Side-chain preferences of a helical minibinder against a Flavobacterium DUF4249 family protein

A tyrosine lies on one of the strands of the target, a DUF4249 family protein from Flavobacterium, with aliphatic side chains and several acidic and basic residues nearby. A helical minibinder of 64 residues is modelled against this surface.

Target sequence: MSRFFWVIALFFVLVSCEDQVQFSDPSFQGLKDNVIWRATLIVAVQYPDGSLVMDAYKKNEILTLKTKSTKPQVYSLGVDLINRATFAQEIYAEKTAFSTGTNNGNGQIEITEYDAVNSTITGTFKFNAKNESKDPLASPNVNFQQGVFYQVPLTIIAK

Starting binder sequence: SYDEAYKEALEFIKELYDEYYELAKAKGHEEAIQLLEAEKKNIGNENPVPILIKLRQVKEVLEQ

In the starting complex that tyrosine, Tyr57, meets Phe12 from helix 1 of the binder and Leu52 from helix 3. Helix 1 also rests on target Ile91, while helix 3 runs across target Leu41, Val43, Val45 and Val53. Each variant is made from the baseline, meaning the best design up to that point, and is compared with it. All structures and outcomes described here are computational predictions, untested by experiment.

1. It seems that Glu19Met/Arg56Lys, when placed in the baseline, is highly unfavorable to predicted binding. In the baseline, binder Glu19 lies against target Ile91, while binder Arg56 rests on target Val53, forms a salt bridge with Asp55 and hydrogen bonds to Thr64. The variant cannot be placed reliably on the target and is discarded. Lysine keeps the charge but lacks the branched array of hydrogen bond donors that arginine offers, which may matter here, although its effect cannot be separated from that of the methionine.

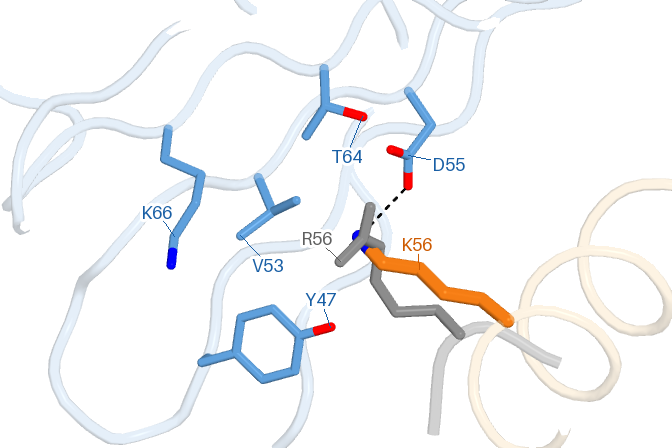
Binder Arg56Lys near target Val53, Asp55 and Thr64, with the old side chain in gray, the new one in orange and target residues in blue. Only one of the repeated predictions is pictured each time, with dashes for its possible hydrogen bonds; a bond that most other predictions lack is treated as absent in the text.

2. The Arg56Asn variant gives a large loss in predicted affinity. Asparagine is shorter than arginine and neutral, so it cannot preserve the salt bridge to target Asp55, and again no dependable binding mode emerges. The design as it stands appears to rely on the reach or charge of the arginine, which is retained.

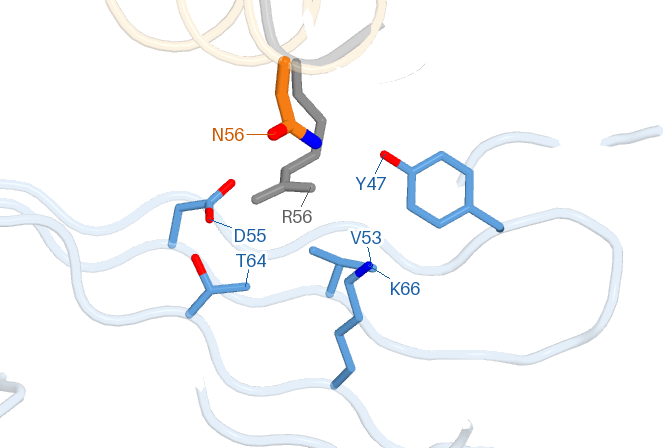
Arg56Asn, with the variant laid onto the earlier design's pose, near target Tyr47, Val53, Asp55, Thr64 and Lys66.

3. The computed affinity of the Glu15Asp variant, set against the baseline, comes out about even. Glu15, on binder helix 1, leans on target Ile91, whereas the shorter aspartate finds no lasting partner and the binder shifts its position. The contact with Ile91 therefore seems to contribute little, and the baseline keeps its glutamate.

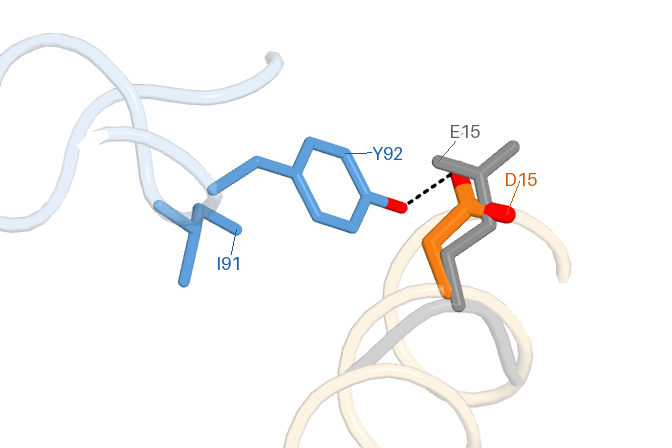
Glu15Asp beside target Ile91 and Tyr92.

4. Modelling of Glu60His against the target places it far above the baseline. Glu60, on binder helix 3, only grazes target Lys66, but the histidine settles against target Tyr47, plausibly because its flat ring suits an aromatic neighbor. The binder also repositions: its Glu63 gains a salt bridge to target Lys66, its Arg56 takes over from Ile53 on target Val45, and its Phe12 and Glu19 leave target Ile91. The benefit may come from this whole rearrangement as well as from the ring itself. His60 is carried forward.

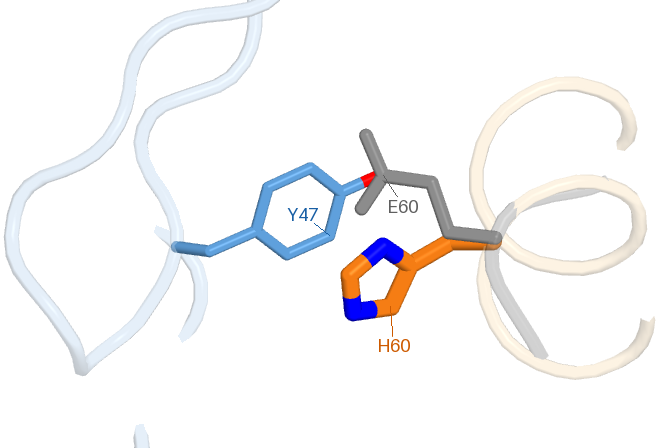
Glu60His beside target Tyr47, with the old binder laid onto the new pose.

5. Introducing Arg56Tyr/Glu63Tyr into the baseline appears very unfavorable to modelled binding. The pair strips helix 3 of the salt bridges from binder Arg56 to target Asp55 and from binder Glu63 to target Lys66, and the variant has no well-defined position on the target. Lost charge pairing and added aromatic bulk are both possible causes, and neither substitution can be blamed individually. Both are dropped.

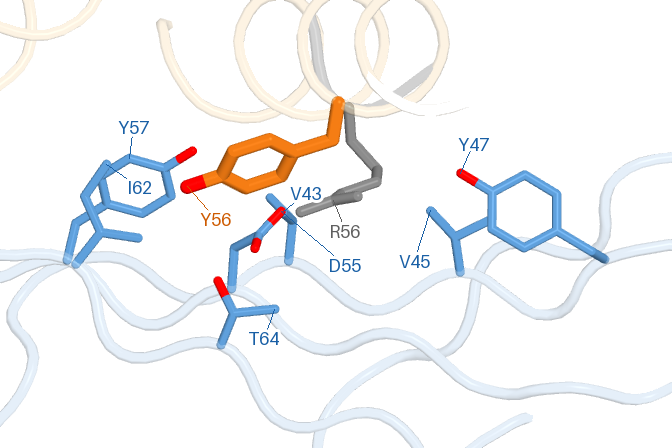
Arg56Tyr, with the variant laid onto the earlier design's pose, among target residues including Val45, Tyr47, Asp55 and Thr64.

6. The Ala5Glu variant brings a gain in predicted affinity. Near the start of binder helix 1, Ala5 scarcely reaches target Thr40. The longer glutamate forms a salt bridge with target Lys58 and lies along Lys59, so the likely source of the gain is a negative charge delivered to a basic patch. Glu5 joins the baseline.

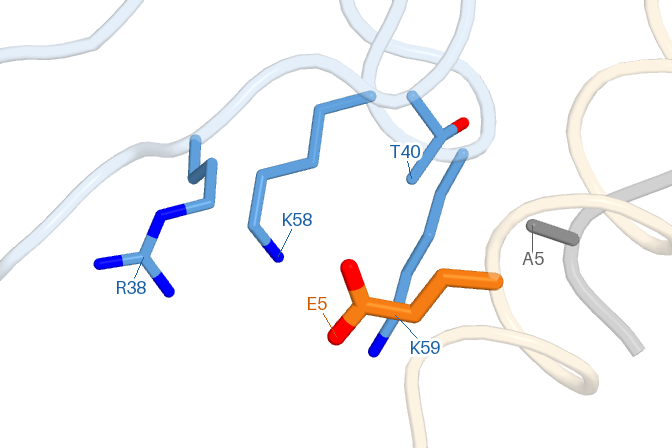
Ala5Glu with target Arg38, Thr40, Lys58 and Lys59.

7. The expected affinity of the Glu5Arg variant comes out behind that of the baseline. Reversing the charge removes the contacts with target Lys58 and Lys59, leaving the arginine only brushing Thr40. Binder Tyr2 and Tyr6 also lose target Thr40, and binder Ile13 loses target Tyr57, although Phe12 on the same helix picks up target Lys59. The result suggests that position 5 benefits from an acid, for which length is no substitute, and Glu5 stays.

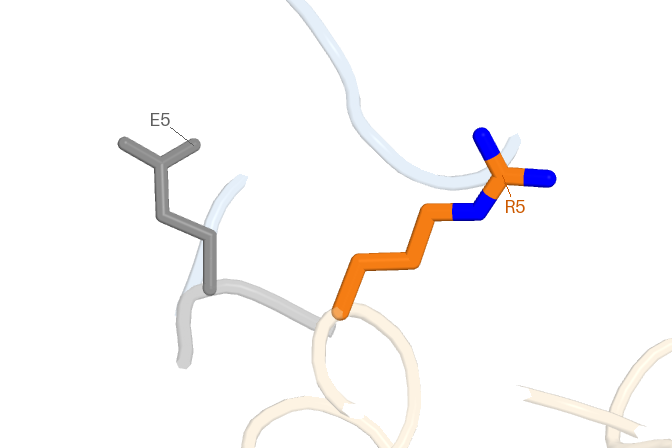
Glu5Arg, with the old binder laid onto the new pose and no target residue close enough to be drawn.

8. Prediction places Arg56His/Gln57Tyr far below the baseline. Binder His56 gives up the salt bridge to target Asp55, but hydrogen bonds to that residue, to Tyr47 and to the backbone of Val53, and sits against Val43, Val45, Tyr47 and Val53. The binder's new Tyr57 keeps the glutamine's contact with target Ile157 and adds Tyr47, while binder Lys59 engages target Asp55 and Thr64. These apparently favorable contacts do not explain the decline, nor can it be assigned to either substitution. The baseline is unchanged.

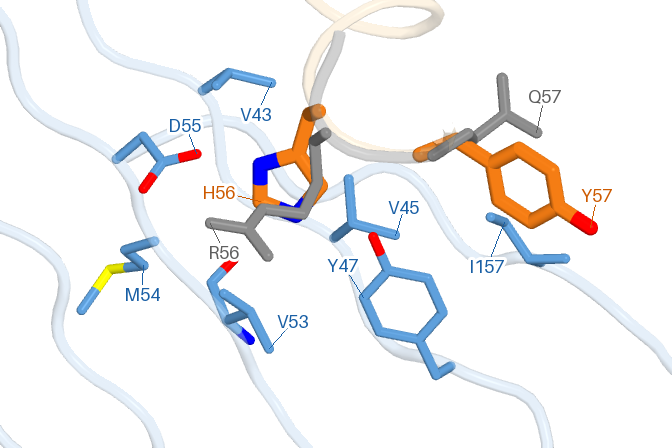
Arg56His/Gln57Tyr among target residues including Val45, Tyr47, Val53, Asp55 and Ile157.

9. It seems that His60Leu, when placed in the baseline, is strongly unfavorable to predicted binding. Leucine makes only glancing contact with target Tyr47, on which the histidine rests. Binder Arg56 also loses target Val45 and binder Ile13 loses target Tyr57, while binder Glu15 moves away from target Glu90 and meets Tyr92. Hydrophobicity alone appears insufficient at position 60, where the shape or polarity of histidine may be needed. His60 is kept.

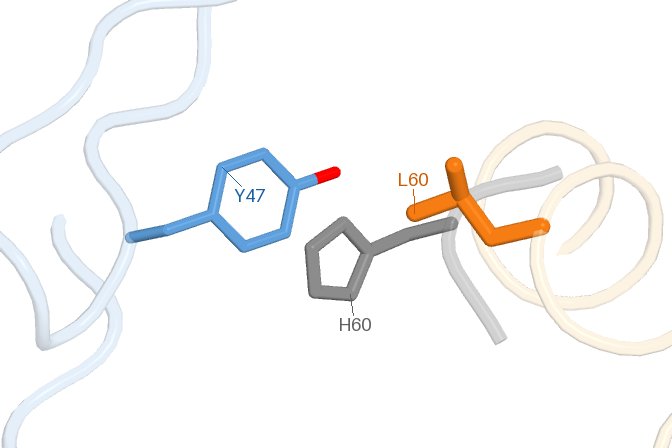
His60Leu beside target Tyr47.

10. The Ile13Leu/Arg56Asn variant yields a gain in computed affinity. On binder helix 1, Leu13 touches target Tyr57 as the isoleucine does. On helix 3, Asn56 stays against target Val45 and Val53 and trades the salt bridge for hydrogen bonds to Asp55, Tyr47 and the backbone of Val53, with no positive charge left to sit near Lys66. The backbones of binder Asn56 and Gln57 also hydrogen bond to target Tyr47, and binder Leu10 and Leu16 gain target Leu41 and Tyr57, respectively. Arg56Asn alone is very damaging in variant 2, so its effect seems to depend on some combination of His60, Glu5 and Leu13. Neither new substitution is isolated in this background, and both are carried forward.

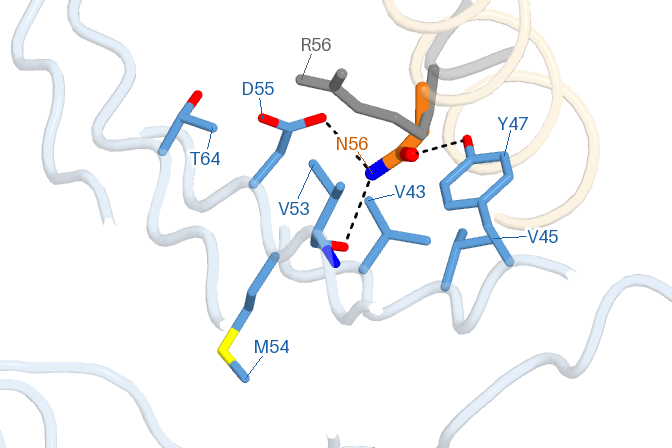
Arg56Asn among target residues including Val45, Tyr47, Val53 and Asp55.

11. Set against the baseline, the predicted affinity of the Pro48Ala variant falls far behind. Pro48, early in binder helix 3, sits on target Leu41, and with alanine there the complex is no longer modelled with confidence. Proline may supply both a snug nonpolar contact and a backbone restraint that organizes the start of the helix. It remains in the baseline.

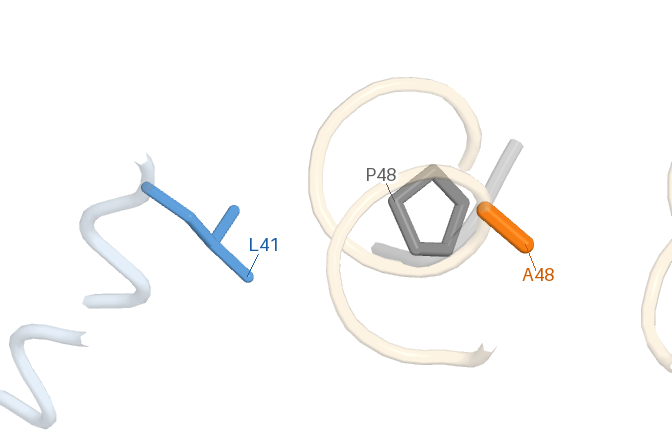
Pro48Ala beside target Leu41.

12. Modelled against the target, Ala9Val ranks below the baseline. Ala9, on binder helix 1, contacts target Leu41, and valine extends this to Thr40, Tyr57, Lys58 and Lys59. However, binder Glu8, Leu10 and Phe12 lose their respective contacts with target Lys59, Leu41 and Glu90. The branched side chain may act as a wedge where the helix approaches closely, and valine is also a poorer helix former. Ala9 is retained.

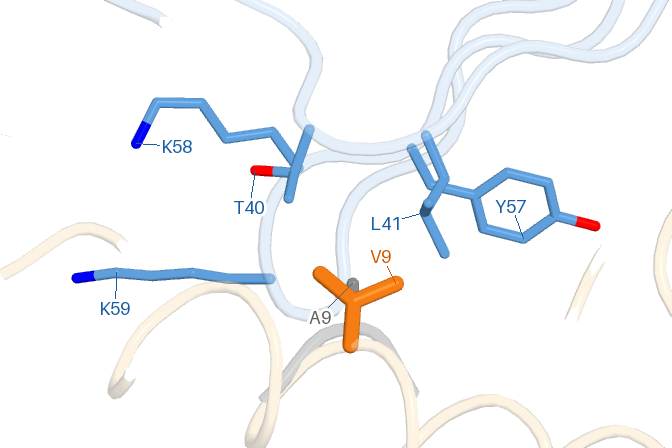
Ala9Val with target Thr40, Leu41, Tyr57, Lys58 and Lys59.

13. Placing His29Asn in the baseline seems inconsequential for predicted binding. The position lies in a binder loop, where neither side chain makes a persistent contact with the target. Binder Ile53 loses touch with target Val43 at no evident cost, and the substitution is not adopted.

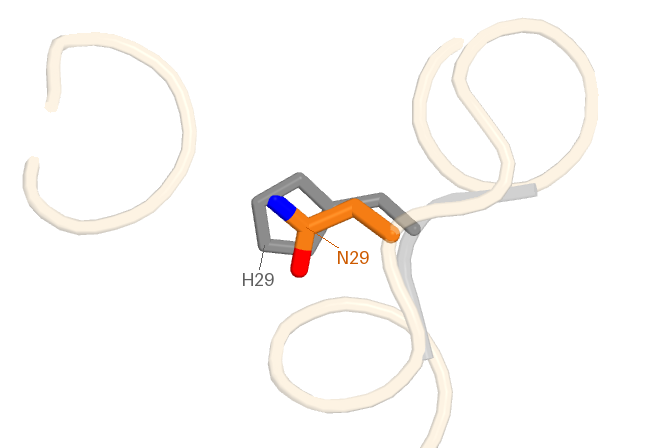
His29Asn, with no target residue near enough to be drawn.

14. The Gln57Ile variant shows approximate parity in predicted affinity. On binder helix 3, both side chains lie against target Tyr47 and Ile157, and the hydrogen bond to Tyr47 survives because it comes from the binder's backbone. The glutamine amide thus appears dispensable, but isoleucine offers no clear advantage and Gln57 stays.

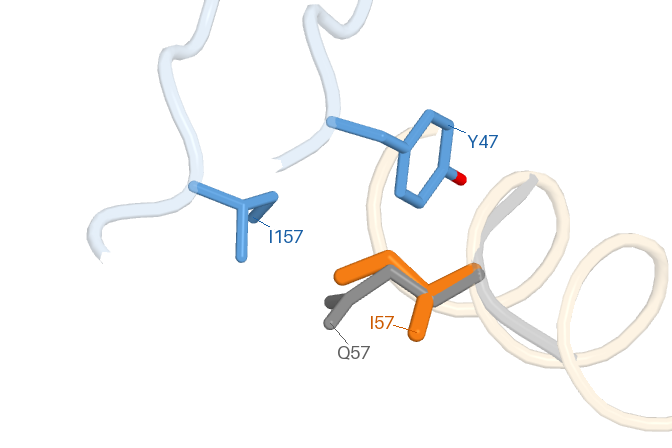
Gln57Ile with target Tyr47 and Ile157.

15. The modelled affinity of the Gln57Tyr/His60Phe variant comes out behind the baseline. Binder Tyr57 keeps the backbone hydrogen bond and packing with target Tyr47 but loses Ile157. Binder Phe60 still rests on Tyr47, while on helix 1 Phe12 parts from the target's Tyr57. The larger rings may fit less well around Tyr47, or the polar nitrogens of histidine may be missed; the paired change cannot distinguish these explanations. Neither substitution is kept.

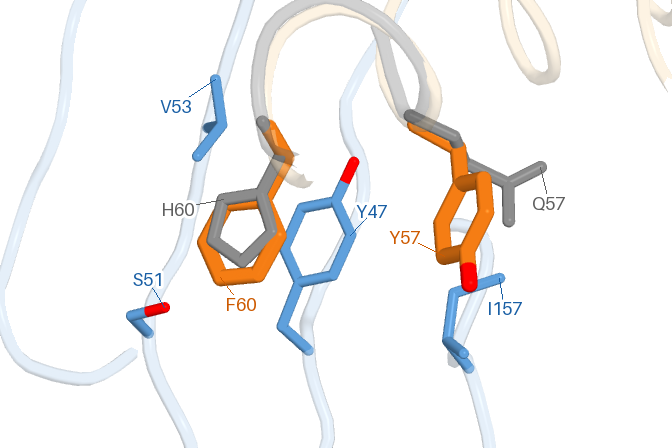
Gln57Tyr/His60Phe with target Tyr47, Ser51, Val53 and Ile157.

16. Computation puts Asn45Lys roughly level with the baseline. Neither residue at this binder loop position engages the target steadily, so the added positive charge presumably has no close partner to attract or repel. The baseline keeps Asn45.

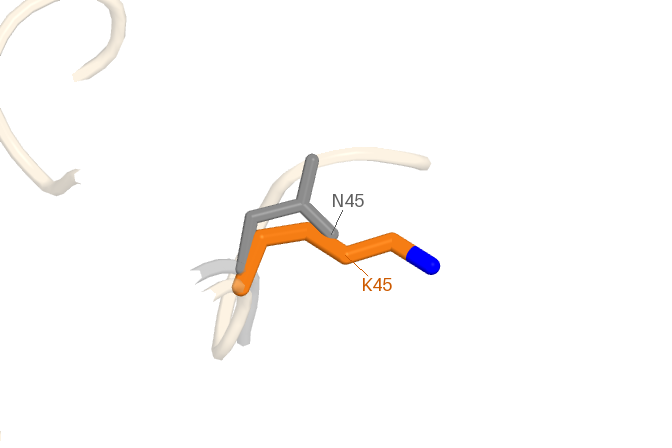
Asn45Lys, with no target residue lying close enough to be shown.

17. It seems that Val61Ile makes little difference to expected binding. Although it follows His60 on binder helix 3, position 61 holds no stable contact with the target as either residue, consistent with successive side chains of a helix pointing in different directions. Binder Ile53 again loses target Val43 without an apparent penalty, and Val61 is retained.

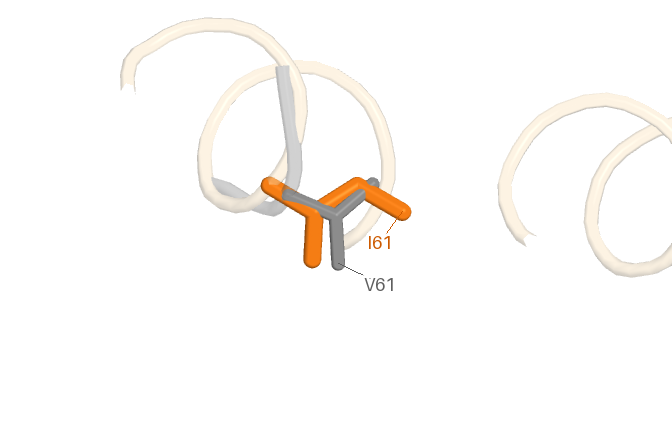
Val61Ile, with no target residue close enough to appear.

The best design overall is variant 10, which carries Ala5Glu/Ile13Leu/Arg56Asn/Glu60His relative to the starting binder. It is predicted to bind far better than the start, and its interface is modelled with confidence.

Final binder sequence: SYDEEYKEALEFLKELYDEYYELAKAKGHEEAIQLLEAEKKNIGNENPVPILIKLNQVKHVLEQ

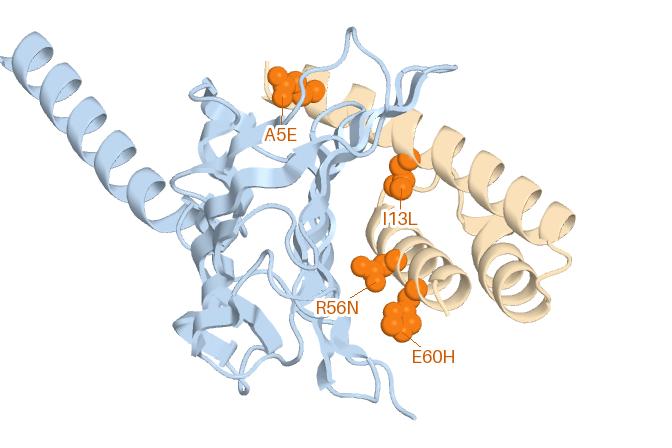
The whole final complex, with the target in pale blue, the binder in pale orange and the side chains that differ from the start as orange spheres.

The predictions favor a binder whose helix 3 combines nonpolar packing with specific contacts around target Tyr47 and Asp55. Binder Pro48, Leu52 and Ile53 cover the patch formed by target Leu41, Val43, Tyr57 and Thr155, although only the proline is tested by substitution. Histidine is the preferred residue at position 60, against Tyr47. With His60, Glu5 and Leu13 present, position 56 is well served by asparagine, a compact amide that hydrogen bonds to Tyr47, Asp55 and the Val53 backbone; in the starting background, arginine is strongly preferred to it. Binder Lys59 and Glu63 complete this face by pairing with target Asp55 and Lys66.

On helix 1, the predictions favor an acid at position 5, facing target Lys58, and a small residue at position 9, over target Leu41. The best design also sets nonpolar side chains at positions 12, 13 and 16 around target Tyr57. The changes to avoid are a positive charge at position 5, branched bulk at 9, alanine in place of Pro48 and leucine at 60. Aromatic rings at 56, and tyrosine at 57, occur only in variants predicted to bind worse, though always alongside another substitution. Little is expected from changes at binder positions 29, 45 and 61, which lie outside the modelled interface.